The target is a KH domain of the RNA-binding protein SCP160 from Saccharomyces cerevisiae. The site centres on a helical stretch bearing Asp, Asn, Arg and Ala side chains, flanked by loops and the start of a strand. The binder is a 92-residue minibinder that meets it with two helices. All structures and binding outcomes described here come from computation, not measurement.

Target sequence: GHKMVINVPAEHVPRIIGKNGDNINDIRAEYGVEMDFLQKSTDPKAQETGEVELEITGSRQNIKDAAKRV

Starting binder sequence: MTRAERIADLKADIASAAASVPRYKRIHVEQQAELRRLIALLESGAPGGEGRDELLEDISDTKSHLRKLERLIKETKGSRRSYKAQLAEAQA

In silico complex, binder last:
């Protein structure tokens, strides 16, 4: 699969994951992608920049569609 | 968190997990059908050259999607069982 890394505001991470991971799992299921945050939102680097990196892995179209849903 | 709040939370978590499993299973059925169509097209020999390579990539992606769905279904069922056990304990 292809990989895409996008920056998301650290404050949005709880919404992207959802309670018990339900939102991120819905995105994984719908688009067949892997989604991994490369830093925790509490990480000092994330605190300094206000952002974390989200790595999305899948087909070219599916990673684009998943990113739009984020 | 109060006992009542914990019980309400667990009931909500059970309901959410119960709703997710059929949704993931429906997507799984759809992707199985897509995989069968792609394999039939490959066996027909219709696409050649670059078209065949694209078809093989689509098949690989669909298989990967099925594996992810199978994992998610298993995990969600496990979570539902765990929430139900926790609810029974909280209500005892």
């Amino acid at each position: 699969g292809h990989k895409m890394v996008i920056n998301v505001p650290a404050e949005h991470v709880p919404r992207i994951i959802g309670k018990n991971g339900d939102n991120i799992n819905d995105i994984r299921a719908e688009y067949g992608v892997e989604m991994d945050f490369l830093q925790k939102s509490t990480d000092p680097k994330a605190q300094e920049t206000g952002e974390v990196e989200l790595e999305i892995t899948g087909s070219r179209q599916n990673i684009k569609d998943a990113a739009k849903r984020v | 968190m109060t006992r009542a709040e914990r019980i309400a939370d667990l009931k909500a978590d059970i309901a959410s997990a119960a709703a997710s499993v059929p949704r993931y299973k429906r997507i799984h059925v759809e992707q199985q059908a897509e995989l069968r169509r792609l394999i039939a097209l490959l066996e027909s020999g219709a696409p050649g050259g670059e078209g065949r390579d694209e078809l093989l990539e689509d098949i690989s992606d669909t298989k990967s999607h099925l594996r992810k769905l199978e994992r998610l279904i298993k995990e969600t069922k496990g979570s539902r069982r765990s929430y139900k056990a926790q609810l029974a304990e909280a209500q005892a």

Each design makes replacements in the binder and is compared with the parent sequence, meaning the best design up to that point.

The first design has glutamate in place of Asp13, a first-helix residue that forms a salt bridge with target Lys19 and a hydrogen bond with target Asn20. It ranks worse than the parent sequence. Glu13 keeps the bond to Asn20 and rests against it but loses the salt bridge, probably because the extra methylene shifts the carboxylate out of position.

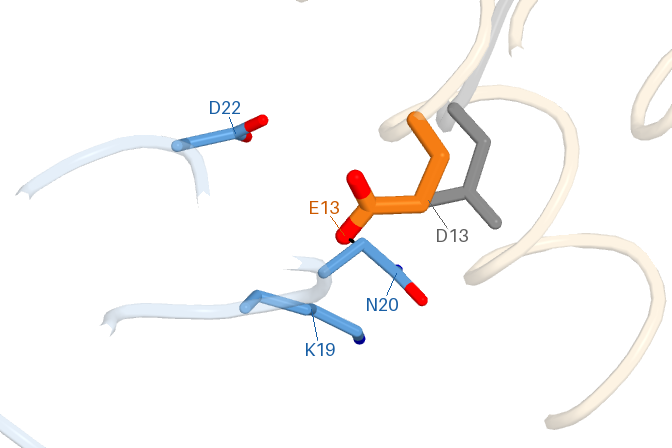
Glutamate (orange) in place of Asp13 (gray), with target Lys19, Asn20 and Asp22 in blue. Only one of the repeated predictions is pictured each time, with dashes for its possible hydrogen bonds; the description keeps to bonds found in a majority of the models.

Next comes histidine in place of Leu69, which packs from the second helix against target Ala29. This design is far less likely to bind, by the model. No reliable binding arrangement emerges, which suggests that a polar ring is a poor partner for the alanine methyl group.

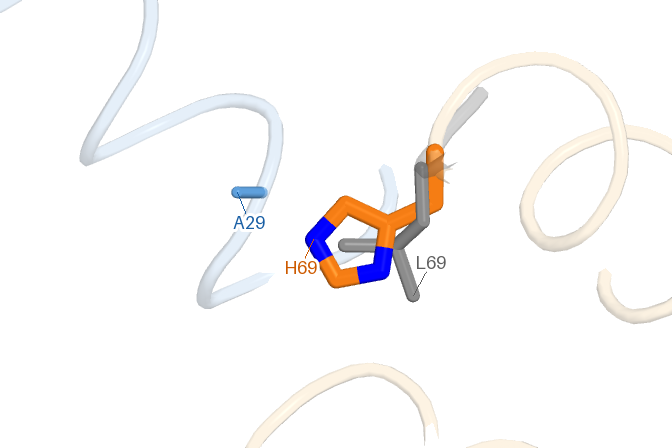
Histidine in place of Leu69, beside target Ala29.

Glutamate in place of Tyr24 alters a first-helix residue that hydrogen-bonds to target Asp26 and lies against Ala29. The design comes out behind in the prediction. Glu24 finds no lasting partner, and binder Lys68 and Leu72 lose their packing against target Val33 and Arg28, respectively. The carboxylate probably lacks the ring's reach and may also be repelled by Asp26.

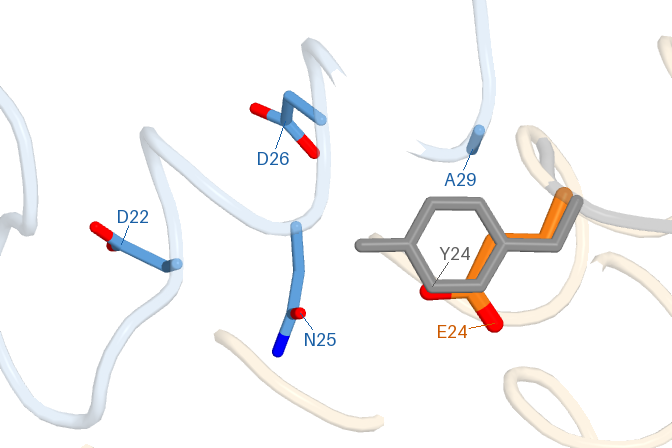
Glutamate in place of Tyr24, with target Asp22, Asn25, Asp26 and Ala29.

Another design puts tyrosine in place of Leu69, the second-helix neighbour of target Ala29. It underperforms in silico by a wide margin. The binder docks differently, with Tyr69 touching target Leu38 and hydrogen-bonding to its backbone. Together with the histidine result, this suggests that the space over Ala29 suits an aliphatic side chain better than a ring.

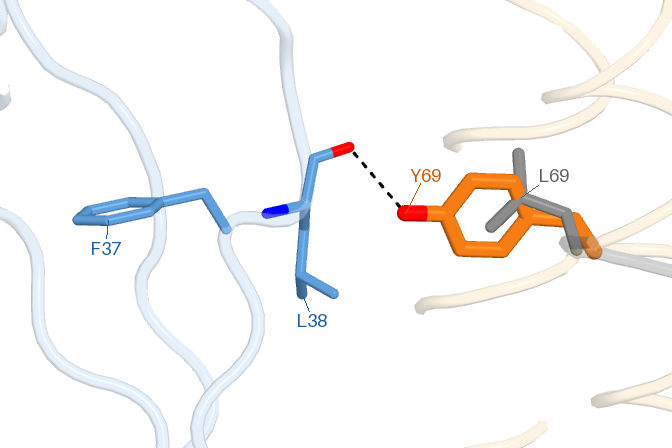
Tyrosine in place of Leu69 near target Phe37 and Leu38, with the earlier binder superposed on the new pose.

Tyrosine in place of Leu72 changes a second-helix residue that sits against target Asn25, Arg28 and Ala29. The replacement is expected to reduce affinity greatly. Tyr72 retains Arg28 and Ala29 but leaves Asn25, while the binder's Lys68 parts from target Val33 and its Arg71 from target Glu34. New contacts form with target Glu30 and Arg60, so the larger ring seems to tilt the binder off its original footing.

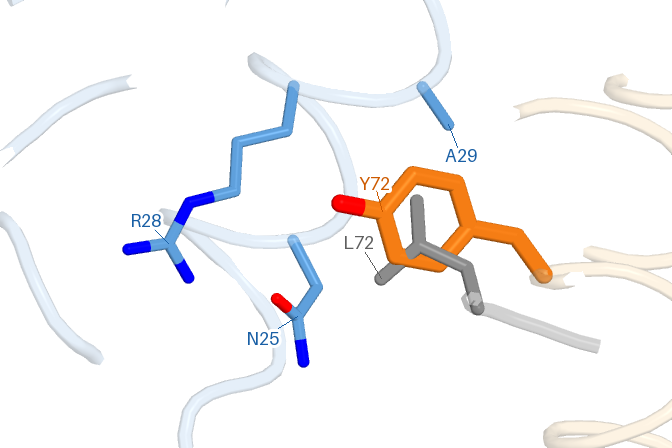
Tyrosine in place of Leu72, with target Asn25, Arg28 and Ala29.

The following design has valine in place of Ile27, which presses on target Ala29 from the first helix. It ranks far worse, and the model cannot place the binder with confidence. Valine is only one carbon smaller, so the contact seems to depend on the full reach of isoleucine.

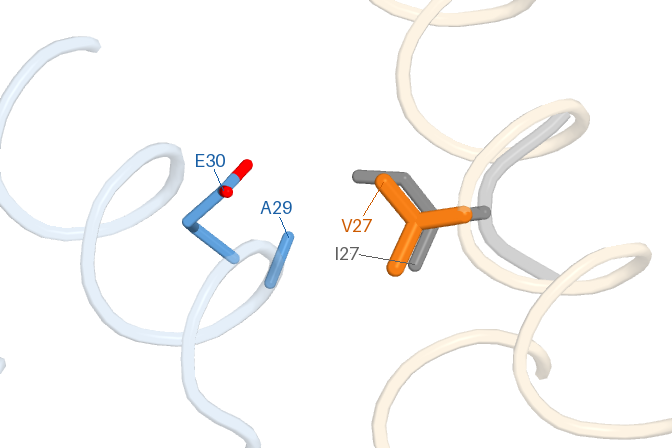
Valine in place of Ile27, near target Ala29 and Glu30.

With tryptophan in place of Asp9, the edit falls on a first-helix residue that forms a salt bridge with target Lys19. The result is less likely to bind, by the model. Trp9 lies against the lysine, and binder Tyr83 loses its hydrogen bond to target Asn20. The bulky indole may crowd this loop, although the contacts do not settle the cause.

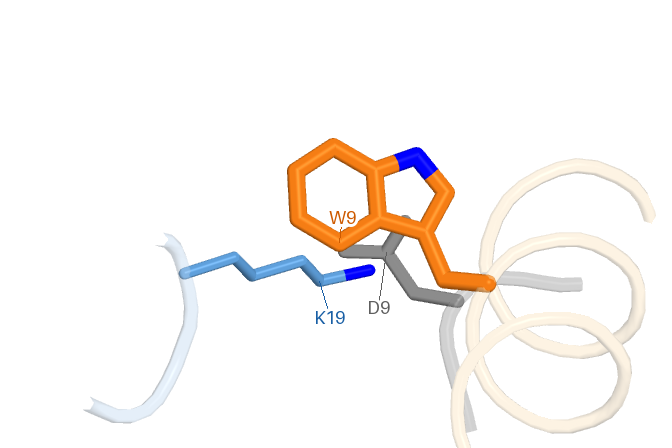
Tryptophan in place of Asp9, beside target Lys19.

Asparagine in place of Ile27 returns to the first helix's nonpolar contact with target Ala29. This design falls far behind in the prediction. Asn27 only grazes target Ala29 and Glu30. Like valine, it probably leaves the space underfilled, and it also brings a polar amide to a methyl surface.

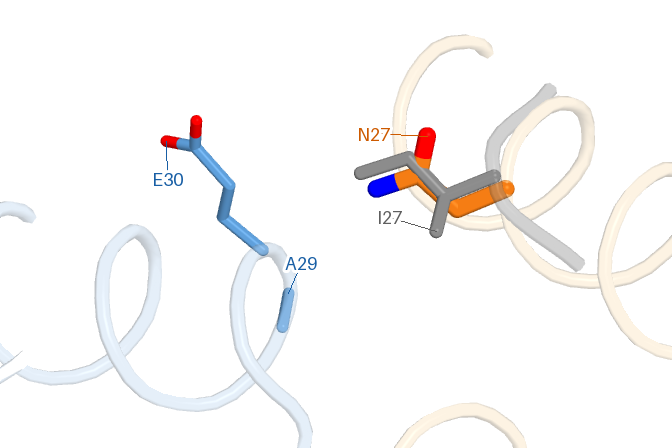
Asparagine in place of Ile27, with target Ala29 and Glu30.

Serine in place of Tyr24 exchanges the side chain that bonds to target Asp26 and covers Ala29. The design underperforms heavily in silico, and no dependable complex is predicted. Serine has a hydroxyl but presumably cannot carry it far enough. With the glutamate result, this points to a need for the ring's length and packing surface.

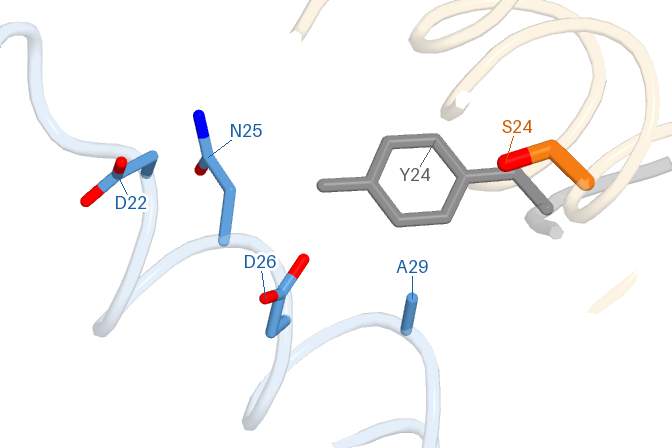
Serine in place of Tyr24, superposed on the earlier pose, with target Asp22, Asn25, Asp26 and Ala29.

Two first-helix replacements then come together: glutamate in place of Asp9, which pairs with target Lys19, and glutamate in place of Pro22, which has no steady contact with the target. The design ranks better and becomes the parent sequence. Glu9 keeps the salt bridge and adds packing against Lys19, while binder Glu22 stays clear of the target. Removing a proline may steady the helix, but this comparison cannot divide the credit.

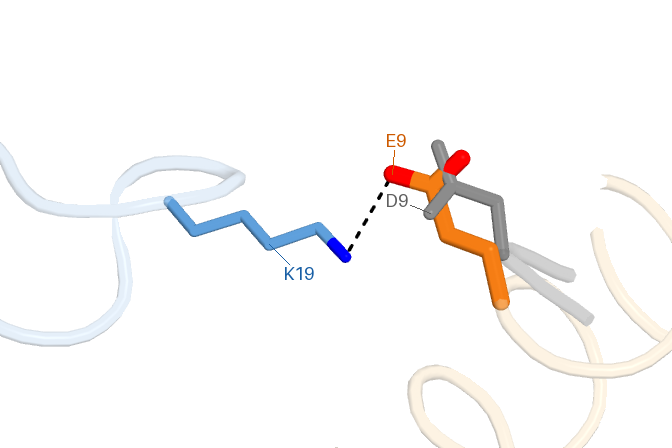
Glutamate in place of Asp9, beside target Lys19.

The next design has serine in place of His65, a second-helix residue that hydrogen-bonds to the backbone of target Ala29 and Gly32 and packs against Tyr31 and Gly32. A large drop in affinity is expected. Ser65 merely brushes Gly32, and a new hydrogen bond from binder Glu57 to target His2 does not compensate. Serine is probably too short to reach the backbone where the target helix ends.

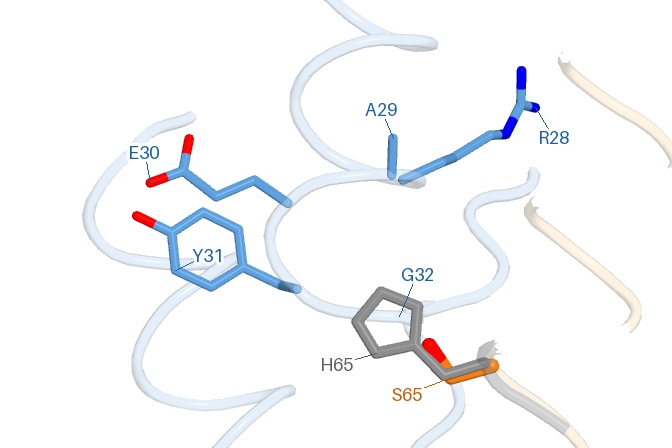
Serine in place of His65, with target Arg28 through Gly32.

Leucine in place of His65 is combined with tyrosine in place of Arg71. The histidine bonds to the target backbone at Ala29 and Gly32, and the arginine, also on the second helix, forms a salt bridge with target Glu34. The pair ranks far worse, with no convincing docked structure. Leucine's inability to make side-chain hydrogen bonds is a plausible cause, though the tyrosine may contribute.

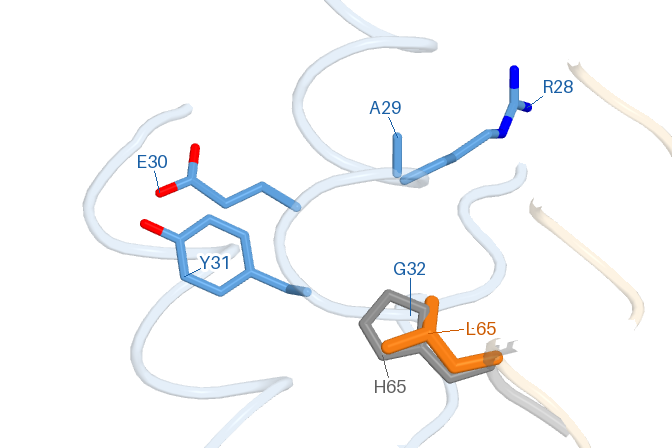
Leucine in place of His65, superposed on the earlier pose, with target Arg28 through Gly32.

Lysine in place of Gln31 changes a first-helix position of the binder that has no persistent contact with the target. The design comes out ahead in the prediction and is the new parent sequence. Lys31 makes no persistent contact either, so the interface contacts do not explain the gain.

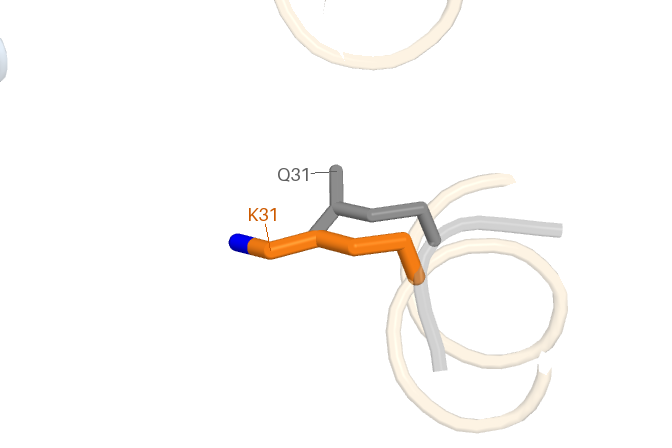
Lysine in place of binder Gln31, with no target residue near enough to draw.

Isoleucine in place of Lys68 alters a second-helix residue that, in the current parent sequence, lies against target Glu34. This design outperforms in silico, and the replacement is carried forward. Ile68 packs against target Arg28, Gly32, Val33 and Glu34. That broader nonpolar fit probably outweighs two side effects: binder Arg71 moves near the like-charged target Arg28, and binder Tyr24 stops packing against target Asp26.

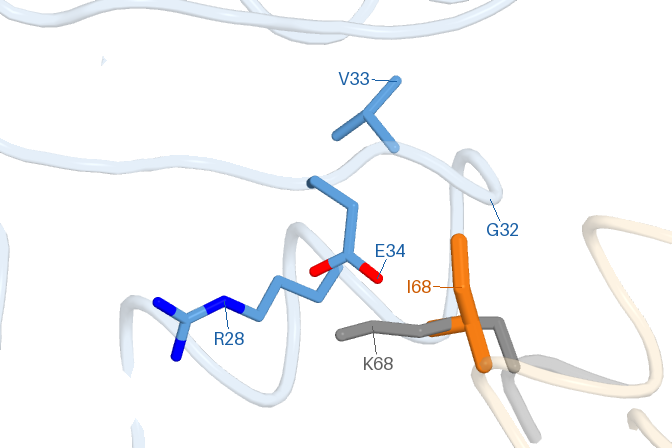
Isoleucine in place of Lys68, with target Arg28, Gly32, Val33 and Glu34.

Tryptophan in place of His65 is paired with arginine in place of Ile68. The histidine bonds to the backbone of target Ala29 and Gly32, and the isoleucine covers Arg28 and Gly32 through Glu34. The design is less likely to bind, by the model. Trp65 keeps the Ala29 bond, loses the Gly32 bond and spreads onto target Glu30 and Asn62. Arg68 bonds to the Gly32 backbone and forms a salt bridge with Glu34 but leaves Arg28. The added contacts apparently do not repay the lost fit, and either replacement could be responsible.

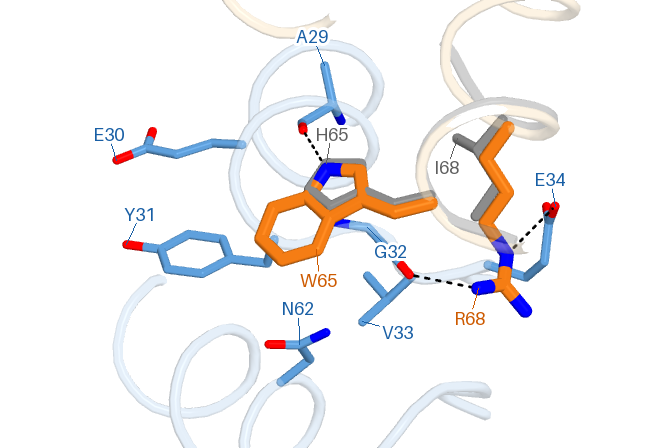
Tryptophan in place of His65 and arginine in place of Ile68, with target Ala29 through Glu34 and Asn62.

Another second-helix pair is arginine in place of Glu57, which grazes target His2, and lysine in place of Arg71, which pairs with target Glu34 close to Arg28. The design ranks about the same, and the parent sequence stands. Neither new residue holds a steady contact. Losing the salt bridge may be offset by relief of the repulsion from Arg28.

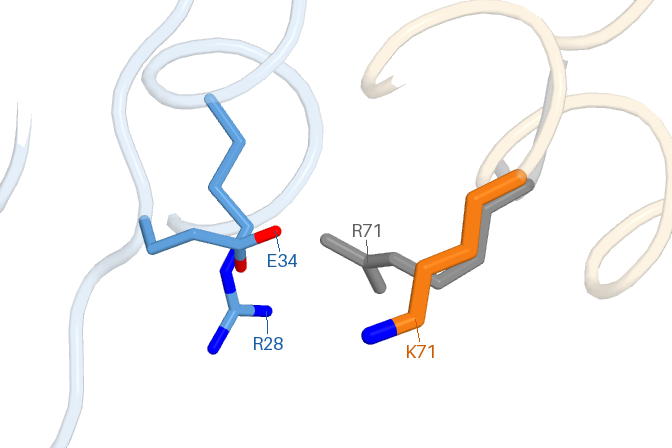
Lysine in place of Arg71, with target Arg28 and Glu34.

Aspartate in place of Glu9 restores the starting residue at a position now salt-bridged to target Lys19. Affinity is expected to stay much the same, and Glu9 is retained. Asp9 makes no stable contact here, so the bridge appears dispensable. This hints that the earlier paired gain owed more to replacing Pro22, although the surrounding sequence has since changed.

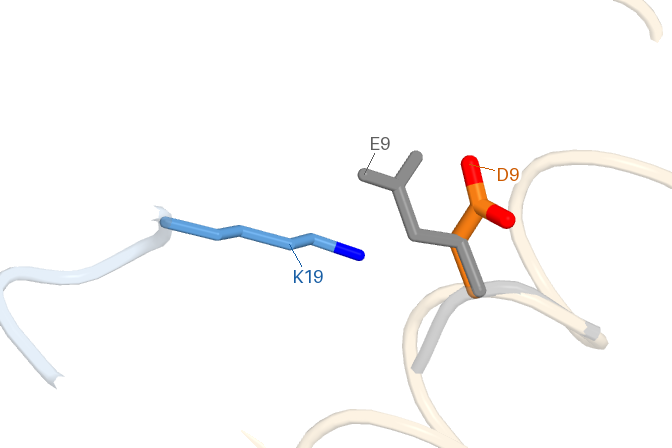
Aspartate in place of Glu9, beside target Lys19.

Leucine in place of Asp61 changes a second-helix residue in glancing contact with target Ser59. The design comes out level in the prediction and is not adopted. Leu61 packs against Ser59, but a small polar residue at the rim probably offers little nonpolar surface to bury.

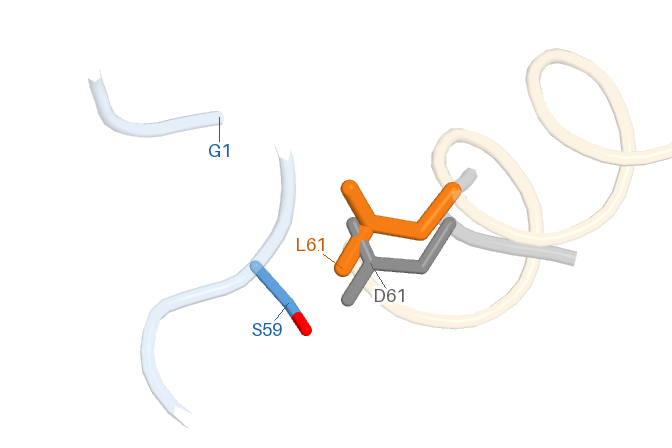
Leucine in place of Asp61, with target Gly1 and Ser59.

Threonine in place of Glu9 again tests the partner of target Lys19. It performs about equally in silico, leaving the parent sequence unchanged. Thr9 scarcely reaches the lysine, and binder Tyr83 loses its bond to target Asn20. Tryptophan gave up the same interactions in an earlier parent sequence, so its penalty more likely came from bulk.

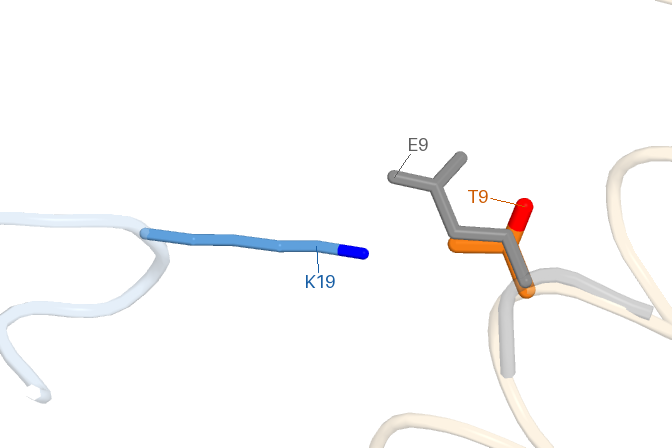
Threonine in place of Glu9, beside target Lys19.

The best design overall has glutamate in place of Asp9 and of Pro22, lysine in place of Gln31 and isoleucine in place of Lys68. It ranks far better than the starting binder, and its interface is predicted with confidence.

Final binder sequence: MTRAERIAELKADIASAAASVERYKRIHVEKQAELRRLIALLESGAPGGEGRDELLEDISDTKSHLRILERLIKETKGSRRSYKAQLAEAQA

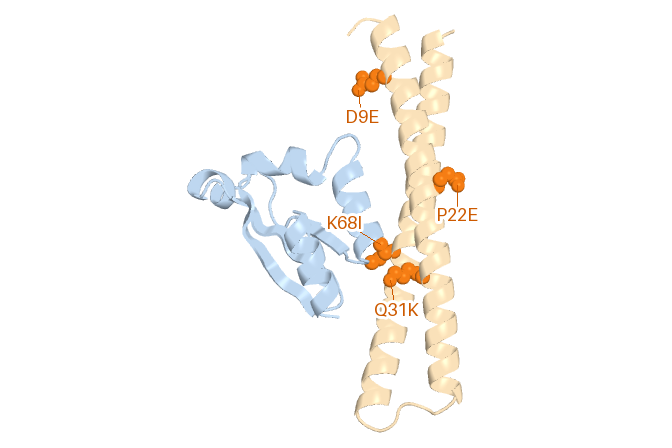
The final complex, with the target in pale blue, the binder in pale orange and the side chains that differ from the start as orange spheres.

The predictions favor a binder that closely surrounds target Ala29 with Tyr24, Ile27, Leu69 and Leu72. They prefer a long, hydrogen-bonding aromatic side chain at 24, full-length isoleucine at 27, and leucine over rings at 69 and 72. Beyond the end of the target helix, they favor histidine at binder position 65 to bond with the backbone, and nonpolar isoleucine at 68 to cover target Arg28 and Gly32 through Glu34.

Among the polar contacts, the predictions prefer aspartate to glutamate at binder position 13, facing target Lys19 and Asn20. Binder Arg23 pairs with target Asp26 in both the starting and final designs but is untested. Positions 9, 57, 61 and 71 appear more tolerant, and binder Glu22 and Lys31 accompany predicted gains without steadily touching the target. The changes to avoid, by the model, are shorter side chains at 24, 27 or 65, rings at 69 or 72, and a bulky residue at 9.